# Substitutions in a minibinder against a bacterial response regulatory domain-containing protein

Target sequence: MNKTTPERILYVEDDEDIREIAQLSLEMVGGFTVLLCDSGEQALEQIGAFQPDLILLDVMMPGMDGPSTLTALRQQPEWAQTPVAFMTAKIQPQEIAAYKAMGALDVIAKPFDPIQLPEQIKAIWQLSRQPSA

Starting minibinder, 83 residues: MSEEERRRRERYRKIIEILAQIPPEHIIMFIIAVYKDPEYRELMRELAIYFAKRNEYIREQILKFLKEQGGEKEFIIVYEEAQ

A model of the two together, with the target as the first chain:
């Protein structure tokens, strides 16, 4: 009866091949409804119509990068509390801490496992449902 | 080779690079889950052949799945032709 997983996932990723694998992972394995955006700008344009429960942002993108996209999204009150995770190849502890200080709930390593990615998203969702420490 | 063939080969290479880094059980699960979508069936068949040549466990599990779906003969024919 109560929602235990997110339903609508927005993923911003500029690489066409990675977007295709992510779509297959999230839709076919995870059962989510997914919107793939090729840029932060596209995400800003489409987020209102899509209404995501959770947002994944690739960190390194040409032009508007993941952190800049998060900043822009958080300027809109509707999205100020929406769970966000960054996707990055840089997973050293100080880098993870910096991303979390920016307001991301978690960081997911790239390359991702298409079977594990839906489970990682469910874990981030559970994190977002917990009362603060 | 044509530009279209070059792009298709590059796409497969990138997908294979991602899948080669995950456990064999997860490769099988991914192929099976996506194979159900007719749009991706050719891609999944090609991935299944690639990994079945490299891993006997993957081969056995994929053939079992295809037999259950009525597609075992097609997989075997293509796999043997790629030898």
């Amino acid at each position: 009866m109560n929602k235990t997983t997110p339903e609508r996932i927005l993923y911003v990723e500029d690489d066409e091949d990675i977007r295709e694998i992510a779509q297959l992972s999230l839709e076919m394995v995870g059962g989510f409804t997914v919107l793939l955006c090729d840029s932060g700008e596209q995400a800003l344009e489409q987020i209102g119509a899509f209404q995501p429960d959770l947002i994944l942002l690739d960190v390194m993108m040409p032009g508007m990068d993941g952190p800049s996209t998060l900043t822009a999204l958080r300027q809109q009150p509707e999205w100020a509390q929406t769970p966000v995770a960054f996707m990055t190849a840089k997973i050293q502890p100080q880098e993870i801490a910096a991303y979390k200080a920016m307001g991301a709930l978690d960081v997911i390593a790239k390359p991702f496992d298409p079977i594990q990615l839906p489970e990682q998203i469910k874990a981030i969702w559970q994190l977002s449902r917990q009362p603060s420490a | 080779m044509s530009e279209e063939e070059r792009r298709r080969r590059e796409r497969y290479r990138k997908i294979i690079e991602i899948l080669a880094q995950i456990p064999p059980e997860h490769i099988i699960m991914f192929i099976i889950a996506v194979y159900k979508d007719p749009e991706y069936r050719e891609l999944m068949r090609e991935l299944a052949i690639y990994f079945a040549k490299r891993n006997e466990y993957i081969r056995e599990q994929i053939l079992k799945f295809l037999k259950e779906q009525g597609g075992e003969k097609e997989f075997i024919i293509v796999y043997e032709e790629a030898q």

The target site has an acidic end (Asp15, Glu16, Asp17, Glu20), a hydrophobic helical face (Ile18, Ile21, Leu24, Met28, Val29) and a neighboring loop running from Pro111 to Ile115. The binder's first helix reaches from the acidic end to that loop, while its second helix covers the loop and target Leu24 and Met28. All structures, and all gains, losses and neutral effects, are computational estimates rather than measurements.

## 1. E60R

In the E60R candidate, predicted recognition of the target is intact. Neither Glu nor Arg at this helix 4 position contacts the target consistently, which may explain why the charge reversal is tolerated. The starting sequence remains the working design.

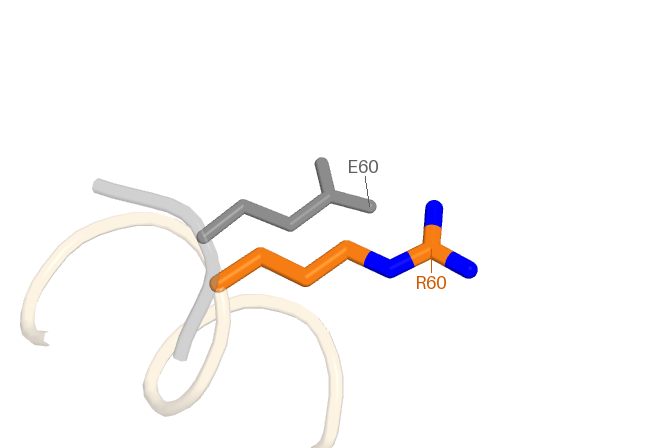
E60R, with no target residue close enough to draw; close-ups show old side chains in gray, new ones in orange and target residues in blue. Throughout, dashed lines are the polar contacts of just the one model drawn; the text counts only contacts that most of the models share.

## 2. K14R

One would expect K14R to bind about as tightly as the working design. In helix 1, Lys14 forms salt bridges with target Asp15 and Asp17. Arg keeps only the Asp17 bridge, but preserves a positive charge beside the acidic patch. The substitution is not kept.

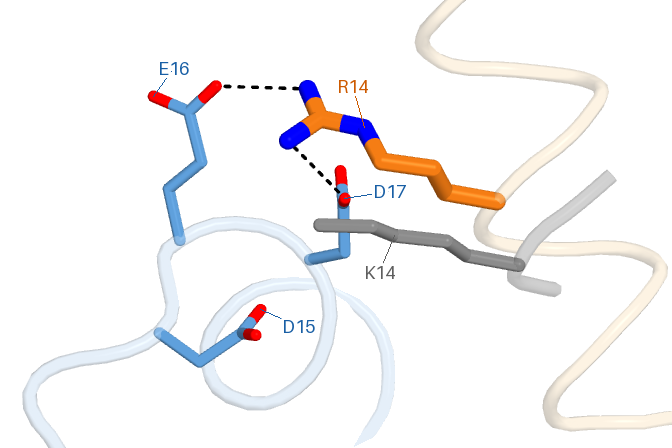
K14R beside target Asp15, Glu16 and Asp17.

## 3. R11L and Y40N

The changes are R11L and Y40N, and the computed verdict is stabilizing for binding. In helix 1, Leu11 trades a salt bridge with target Glu20 for packing against Asp17 and Glu20. Binder Arg7 now pairs with target Glu16 and Asp17, perhaps compensating. In helix 3, Tyr40 rests on target Leu24, whereas Asn only grazes Leu24 and Met28. Binder Ile22 and Val34 also lose some packing. Neither substitution can be credited alone, and both carry forward.

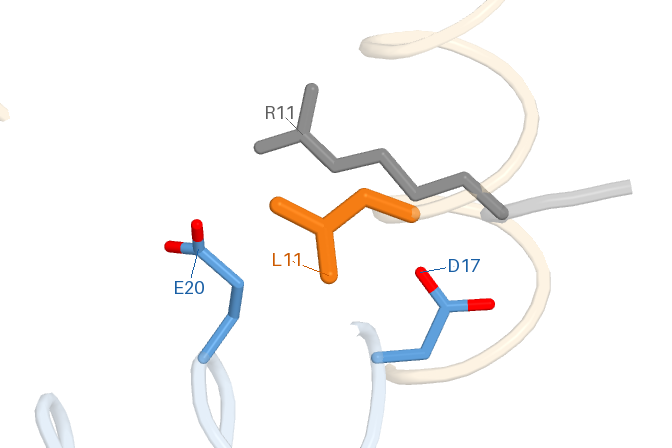
R11L beside target Asp17 and Glu20.

## 4. K36M

With K36M, predicted recognition is better. This loop position makes no lasting target contact as either Lys or Met. Elsewhere, binder Lys14 gains packing on target Ile21, while binder Glu10 approaches the like-charged target Asp17. The contacts do not clearly explain the gain. Met36 joins the working design.

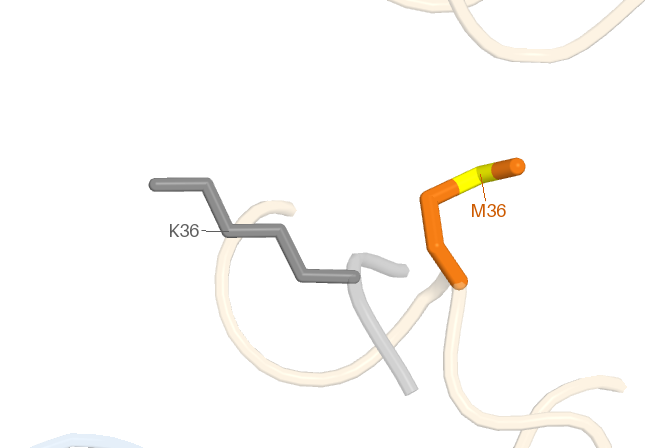
K36M, with no target residue near enough to draw.

## 5. I18Y

I18Y is expected to bind more weakly than the working design. Binder Ile18, in helix 1, sits against target Ile21 and Pro114. Tyr keeps Ile21, reaches Pro111 and Phe112, and hydrogen-bonds to the Phe112 backbone, but leaves Pro114. Binder Leu11 and Lys14 lose packing too, suggesting that the larger ring shifts the helix. Ile stays.

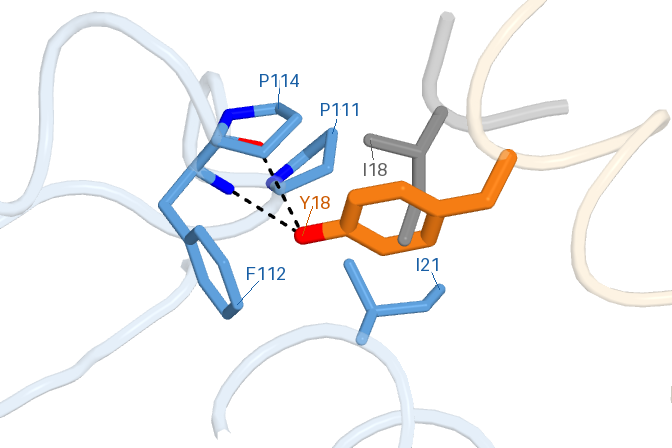
I18Y among target Ile21, Pro111, Phe112 and Pro114.

## 6. F30V and V34T

For F30V with V34T, the predicted verdict is strongly destabilizing for binding. In helix 2, Phe30 spans target Leu24, Pro114 and Ile115, and Val34 touches target Met28. The candidate cannot be placed reliably on the target, so its contacts are unknown. Shrinking one side chain and making the other polar plausibly weakens this hydrophobic packing. Neither is kept.

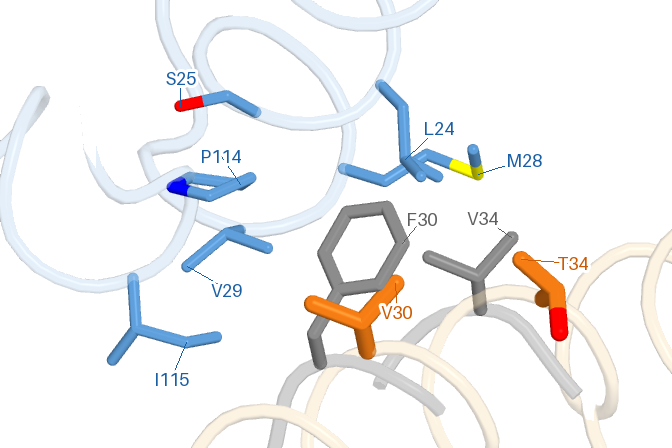
F30V and V34T near target Leu24, Met28, Pro114 and Ile115.

## 7. E10V and F30A

In the candidate with E10V and F30A, modelled recognition is far poorer. Val10 removes a helix 1 negative charge near target Asp17, while Ala30 removes the ring linking the target's helix and loop. No dependable bound structure emerges. Loss of the ring seems the likelier cause, though it is not isolated. Both are dropped.

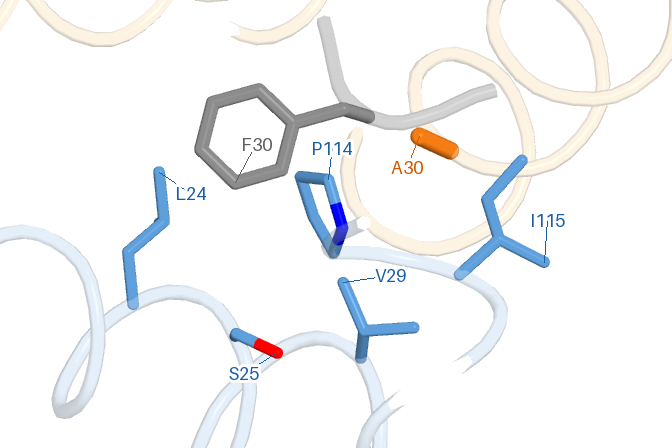
F30A near target Leu24, Pro114 and Ile115.

## 8. K14W and F30E

One would expect K14W with F30E to bind much more weakly. Trp replaces the positive side chain lying against target Asp17 and Ile21, and Glu brings a charge to the hydrophobic patch under Phe30. Either could be costly, and the binding geometry is uncertain. The working design is unchanged.

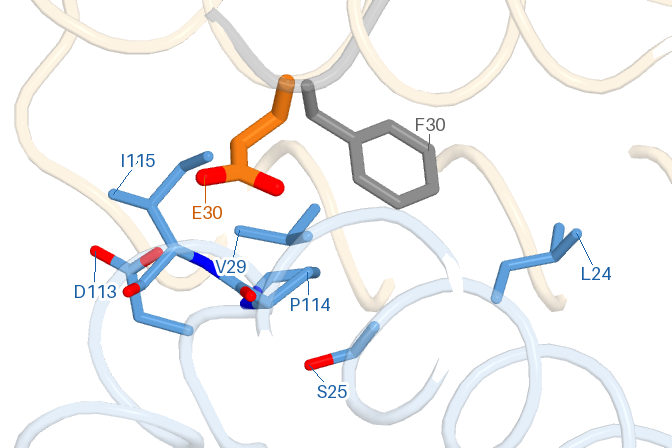
F30E laid onto the earlier design's pose, near target Leu24, Pro114 and Ile115.

## 9. K14R and I15L

The changes are K14R and I15L, computed to be stabilizing for binding. Where Lys14 only packs against target Asp17 and Ile21, Arg adds salt bridges to Asp15 and Asp17 and touches target Ile18. Binder Leu15 keeps the contact Ile makes with target Ile21, and binder Arg7 gains a bridge to target Glu20. K14R alone is neutral in the starting sequence, so the gain may depend on Leu15 or on the intervening substitutions. Both carry forward.

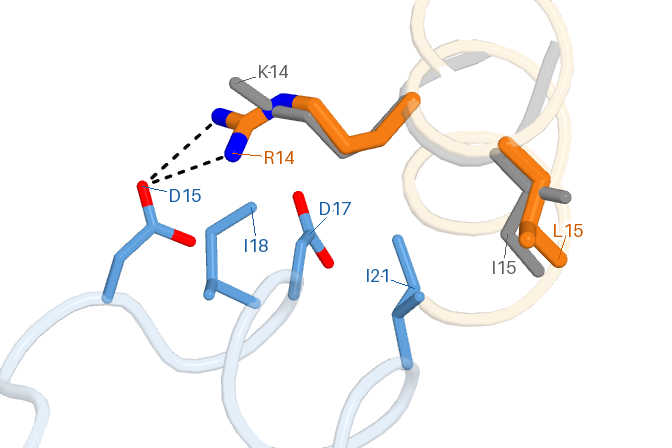
K14R and I15L beside target Asp15, Asp17, Ile18 and Ile21.

## 10. L15I and E42S

With L15I and E42S, predicted recognition is poorer. Binder position 15 touches target Ile21 either way, and position 42, in helix 3, has no consistent contact before or after. The contacts leave the loss unexplained. A preference for the shape of Leu would fit candidate 9, but Ser42 may contribute. Neither is kept.

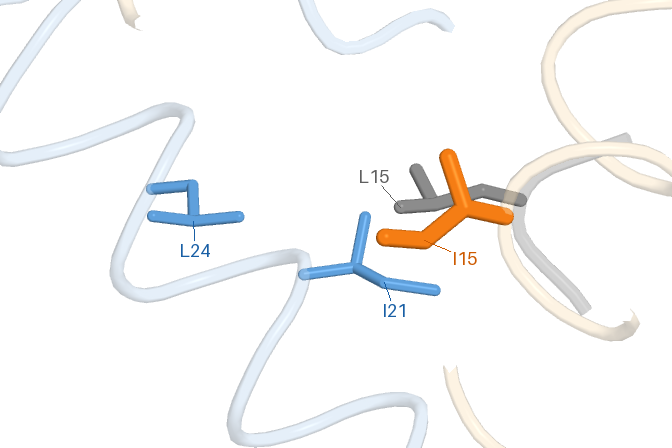
L15I beside target Ile21 and Leu24.

## 11. R14L and N40F

R14L with N40F is expected to bind far more weakly. Leu cannot reproduce the salt bridges from Arg14 to target Asp15 and Asp17, and Phe adds bulk where Asn40 brushes target Leu24. Without a trustworthy model of the complex, the lost charge is only a suspect. Both are dropped.

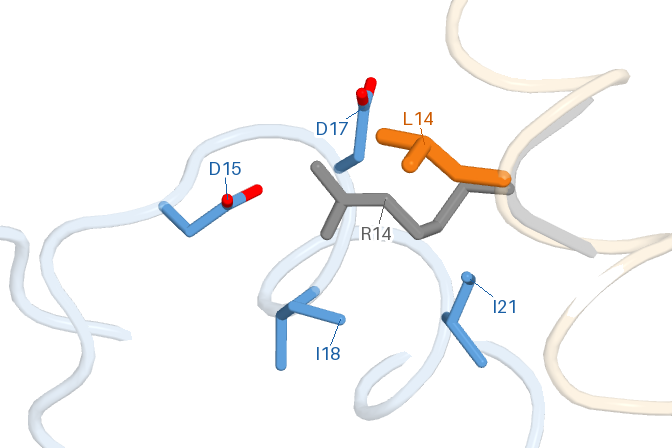
R14L laid onto the earlier design's pose, beside target Asp15, Asp17, Ile18 and Ile21.

## 12. I18Y

For I18Y in the current working design, the predicted verdict is destabilizing for binding. Tyr again exchanges target Pro114 for Pro111 and Phe112, now without the hydrogen bond, and binder Leu11 loses target Ile21. The repeated result suggests that the smaller Ile fits this spot better, and it stays.

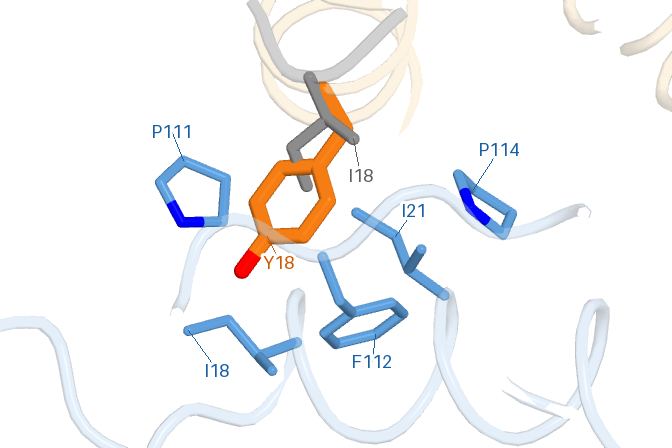
I18Y among target Ile18, Ile21, Pro111, Phe112 and Pro114.

## 13. R14N and Q21I

In the candidate with R14N and Q21I, computed recognition is far poorer. Asn14 touches and hydrogen-bonds to target Asp17, but loses the salt bridges and the packing on target Ile18 and Ile21. Binder position 21, in helix 1, only skims target Pro111 as Gln or Ile. The shorter, neutral Asn14 is therefore the more probable cause. Neither is kept.

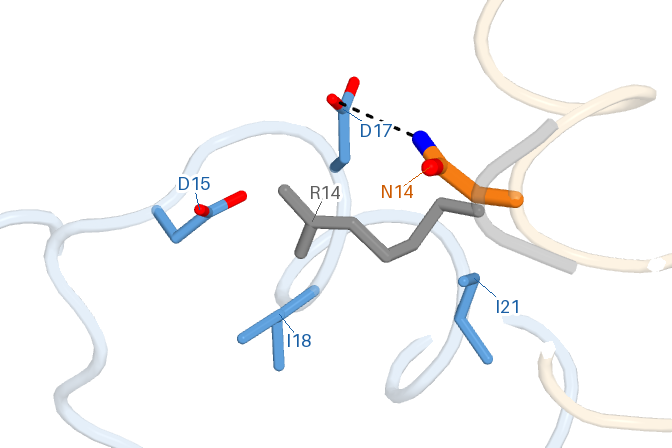
R14N beside target Asp15, Asp17, Ile18 and Ile21.

## 14. R14F and I22E

One would expect much weaker binding from R14F with I22E. Phe14 retains packing on target Asp17, Ile18 and Ile21 but forms no salt bridges. In the binder loop, Glu22 replaces a hydrophobic contact with a negative charge beside target Asp113. Both substitutions plausibly worsen the charge match, and both are dropped.

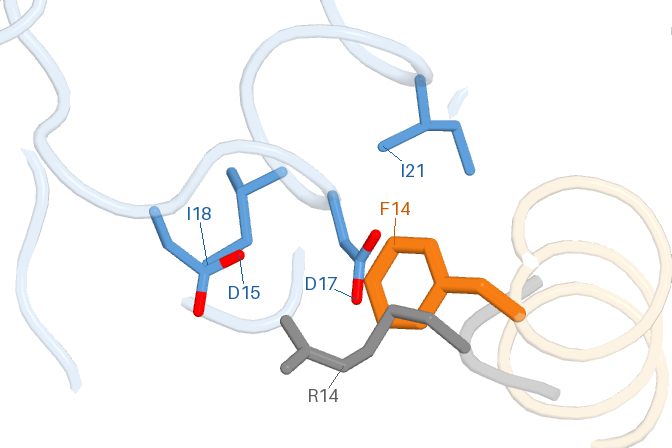
R14F beside target Asp15, Asp17, Ile18 and Ile21.

## 15. L19F and P23M

The changes are L19F and P23M, predicted to be strongly destabilizing for binding. Leu19, in helix 1, rests on target Pro114, while binder Pro23 lightly touches target Asp113. The candidate's placement is unresolved. Phe may crowd the interface, or losing Pro may loosen the binder's loop. The working design stands.

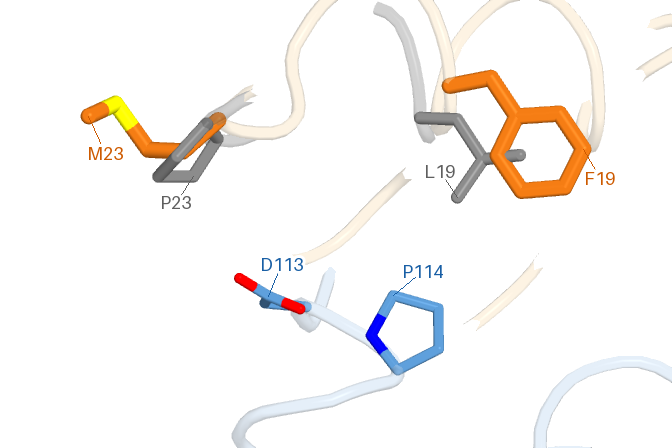
L19F and P23M laid onto the earlier design's pose, near target Asp113 and Pro114.

## 16. L11K and L19E

With L11K and L19E, modelled recognition is far poorer. Charges replace Leu11, against target Glu20 and Ile21, and Leu19, against target Pro114, and no reliable complex results. Since the starting design accommodates Arg11, burying Glu19 seems the likelier problem. Neither is kept.

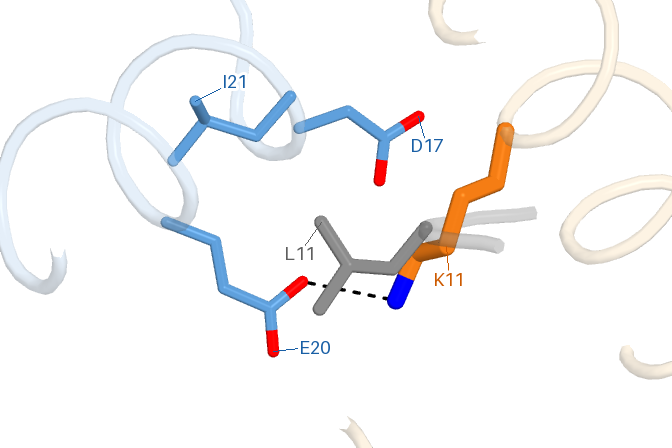
L11K beside target Asp17, Glu20 and Ile21.

## 17. N40A

N40A is expected to bind far more weakly than the working design. Asn40 has only marginal contact with target Leu24, yet the Ala candidate has no well-defined binding mode. The contacts do not account for so large a loss, although Asn might support the binder's local structure. Asn40 stays.

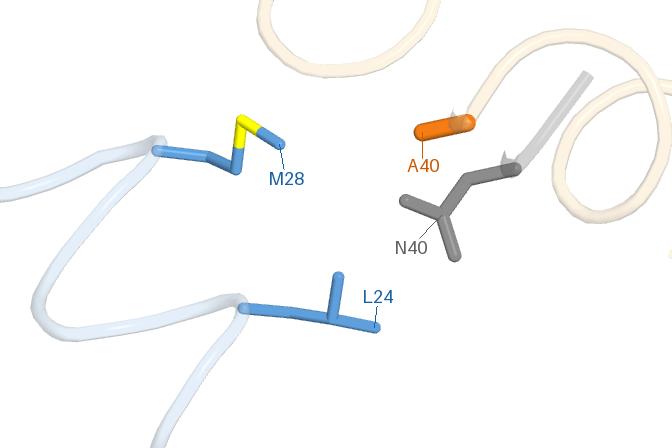
N40A laid onto the earlier design's pose, near target Leu24 and Met28.

## 18. I22L and H26I

For I22L with H26I, the computed verdict is strongly destabilizing for binding. His26, in helix 2, hydrogen-bonds to target Asp113 and lies against Asp113, Ile115 and Gln116. Binder Ile22 also touches Asp113. The new contacts cannot be assigned, but an Ile side chain cannot supply that hydrogen bond, which may matter more than the conservative change to Leu. Both are dropped.

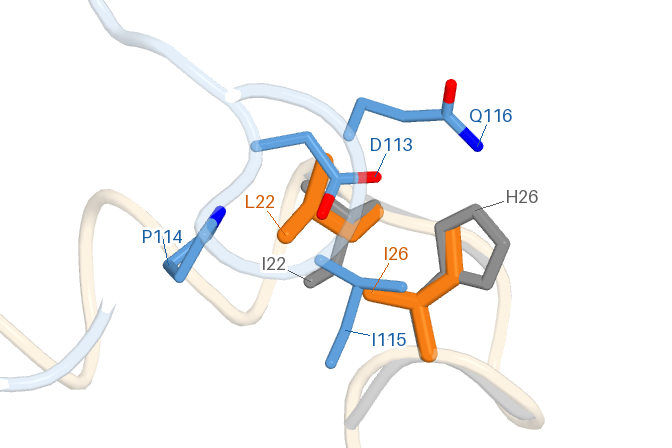
H26I and I22L beside target Asp113, Pro114, Ile115 and Gln116.

## The resulting design

The best design overall is candidate 9: MSEEERRRRELYRRLIEILAQIPPEHIIMFIIAVYMDPENRELMRELAIYFAKRNEYIREQILKFLKEQGGEKEFIIVYEEAQ

It carries R11L, K14R, I15L, K36M and Y40N. Its predicted binding is far better than that of the starting design, and its interface is modelled with confidence.

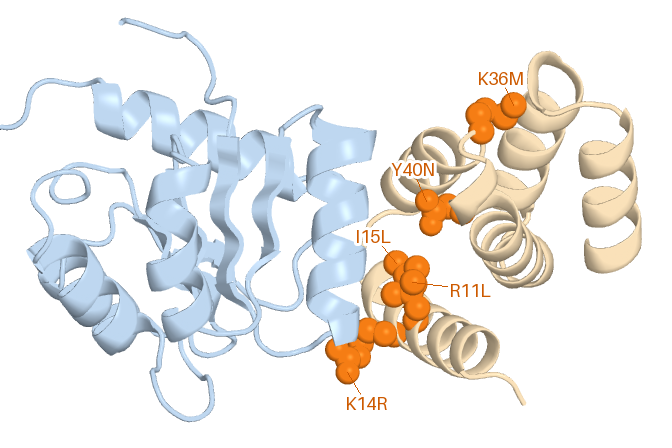
The final complex, with the target in pale blue, the binder in pale orange and side chains that differ from the start as orange spheres.

## What this target wants from a binder

At the target's acidic end, the predictions favor long, positive side chains: binder Arg7 and Arg14, accompanied by Leu11. Across target Ile21 and Pro114, they favor aliphatic residues, namely binder Leu15, Ile18 and Leu19. Binder Phe30 supplies a large hydrophobic ring between the target's helix and loop, flanked by Met29 and Val34. At target Asp113, binder Ile22 provides uncharged packing and His26 a hydrogen bond. Binder Met36 and Asn40 are also favored, despite little or no direct contact.

The predictions disfavor Tyr at binder position 18 and Ala at 40. On the less certain evidence of paired substitutions, they also argue against removing the charge at 14, placing acids at 19, 22 or 30, shrinking Phe30, enlarging Leu19, or giving up the hydrogen bond from His26.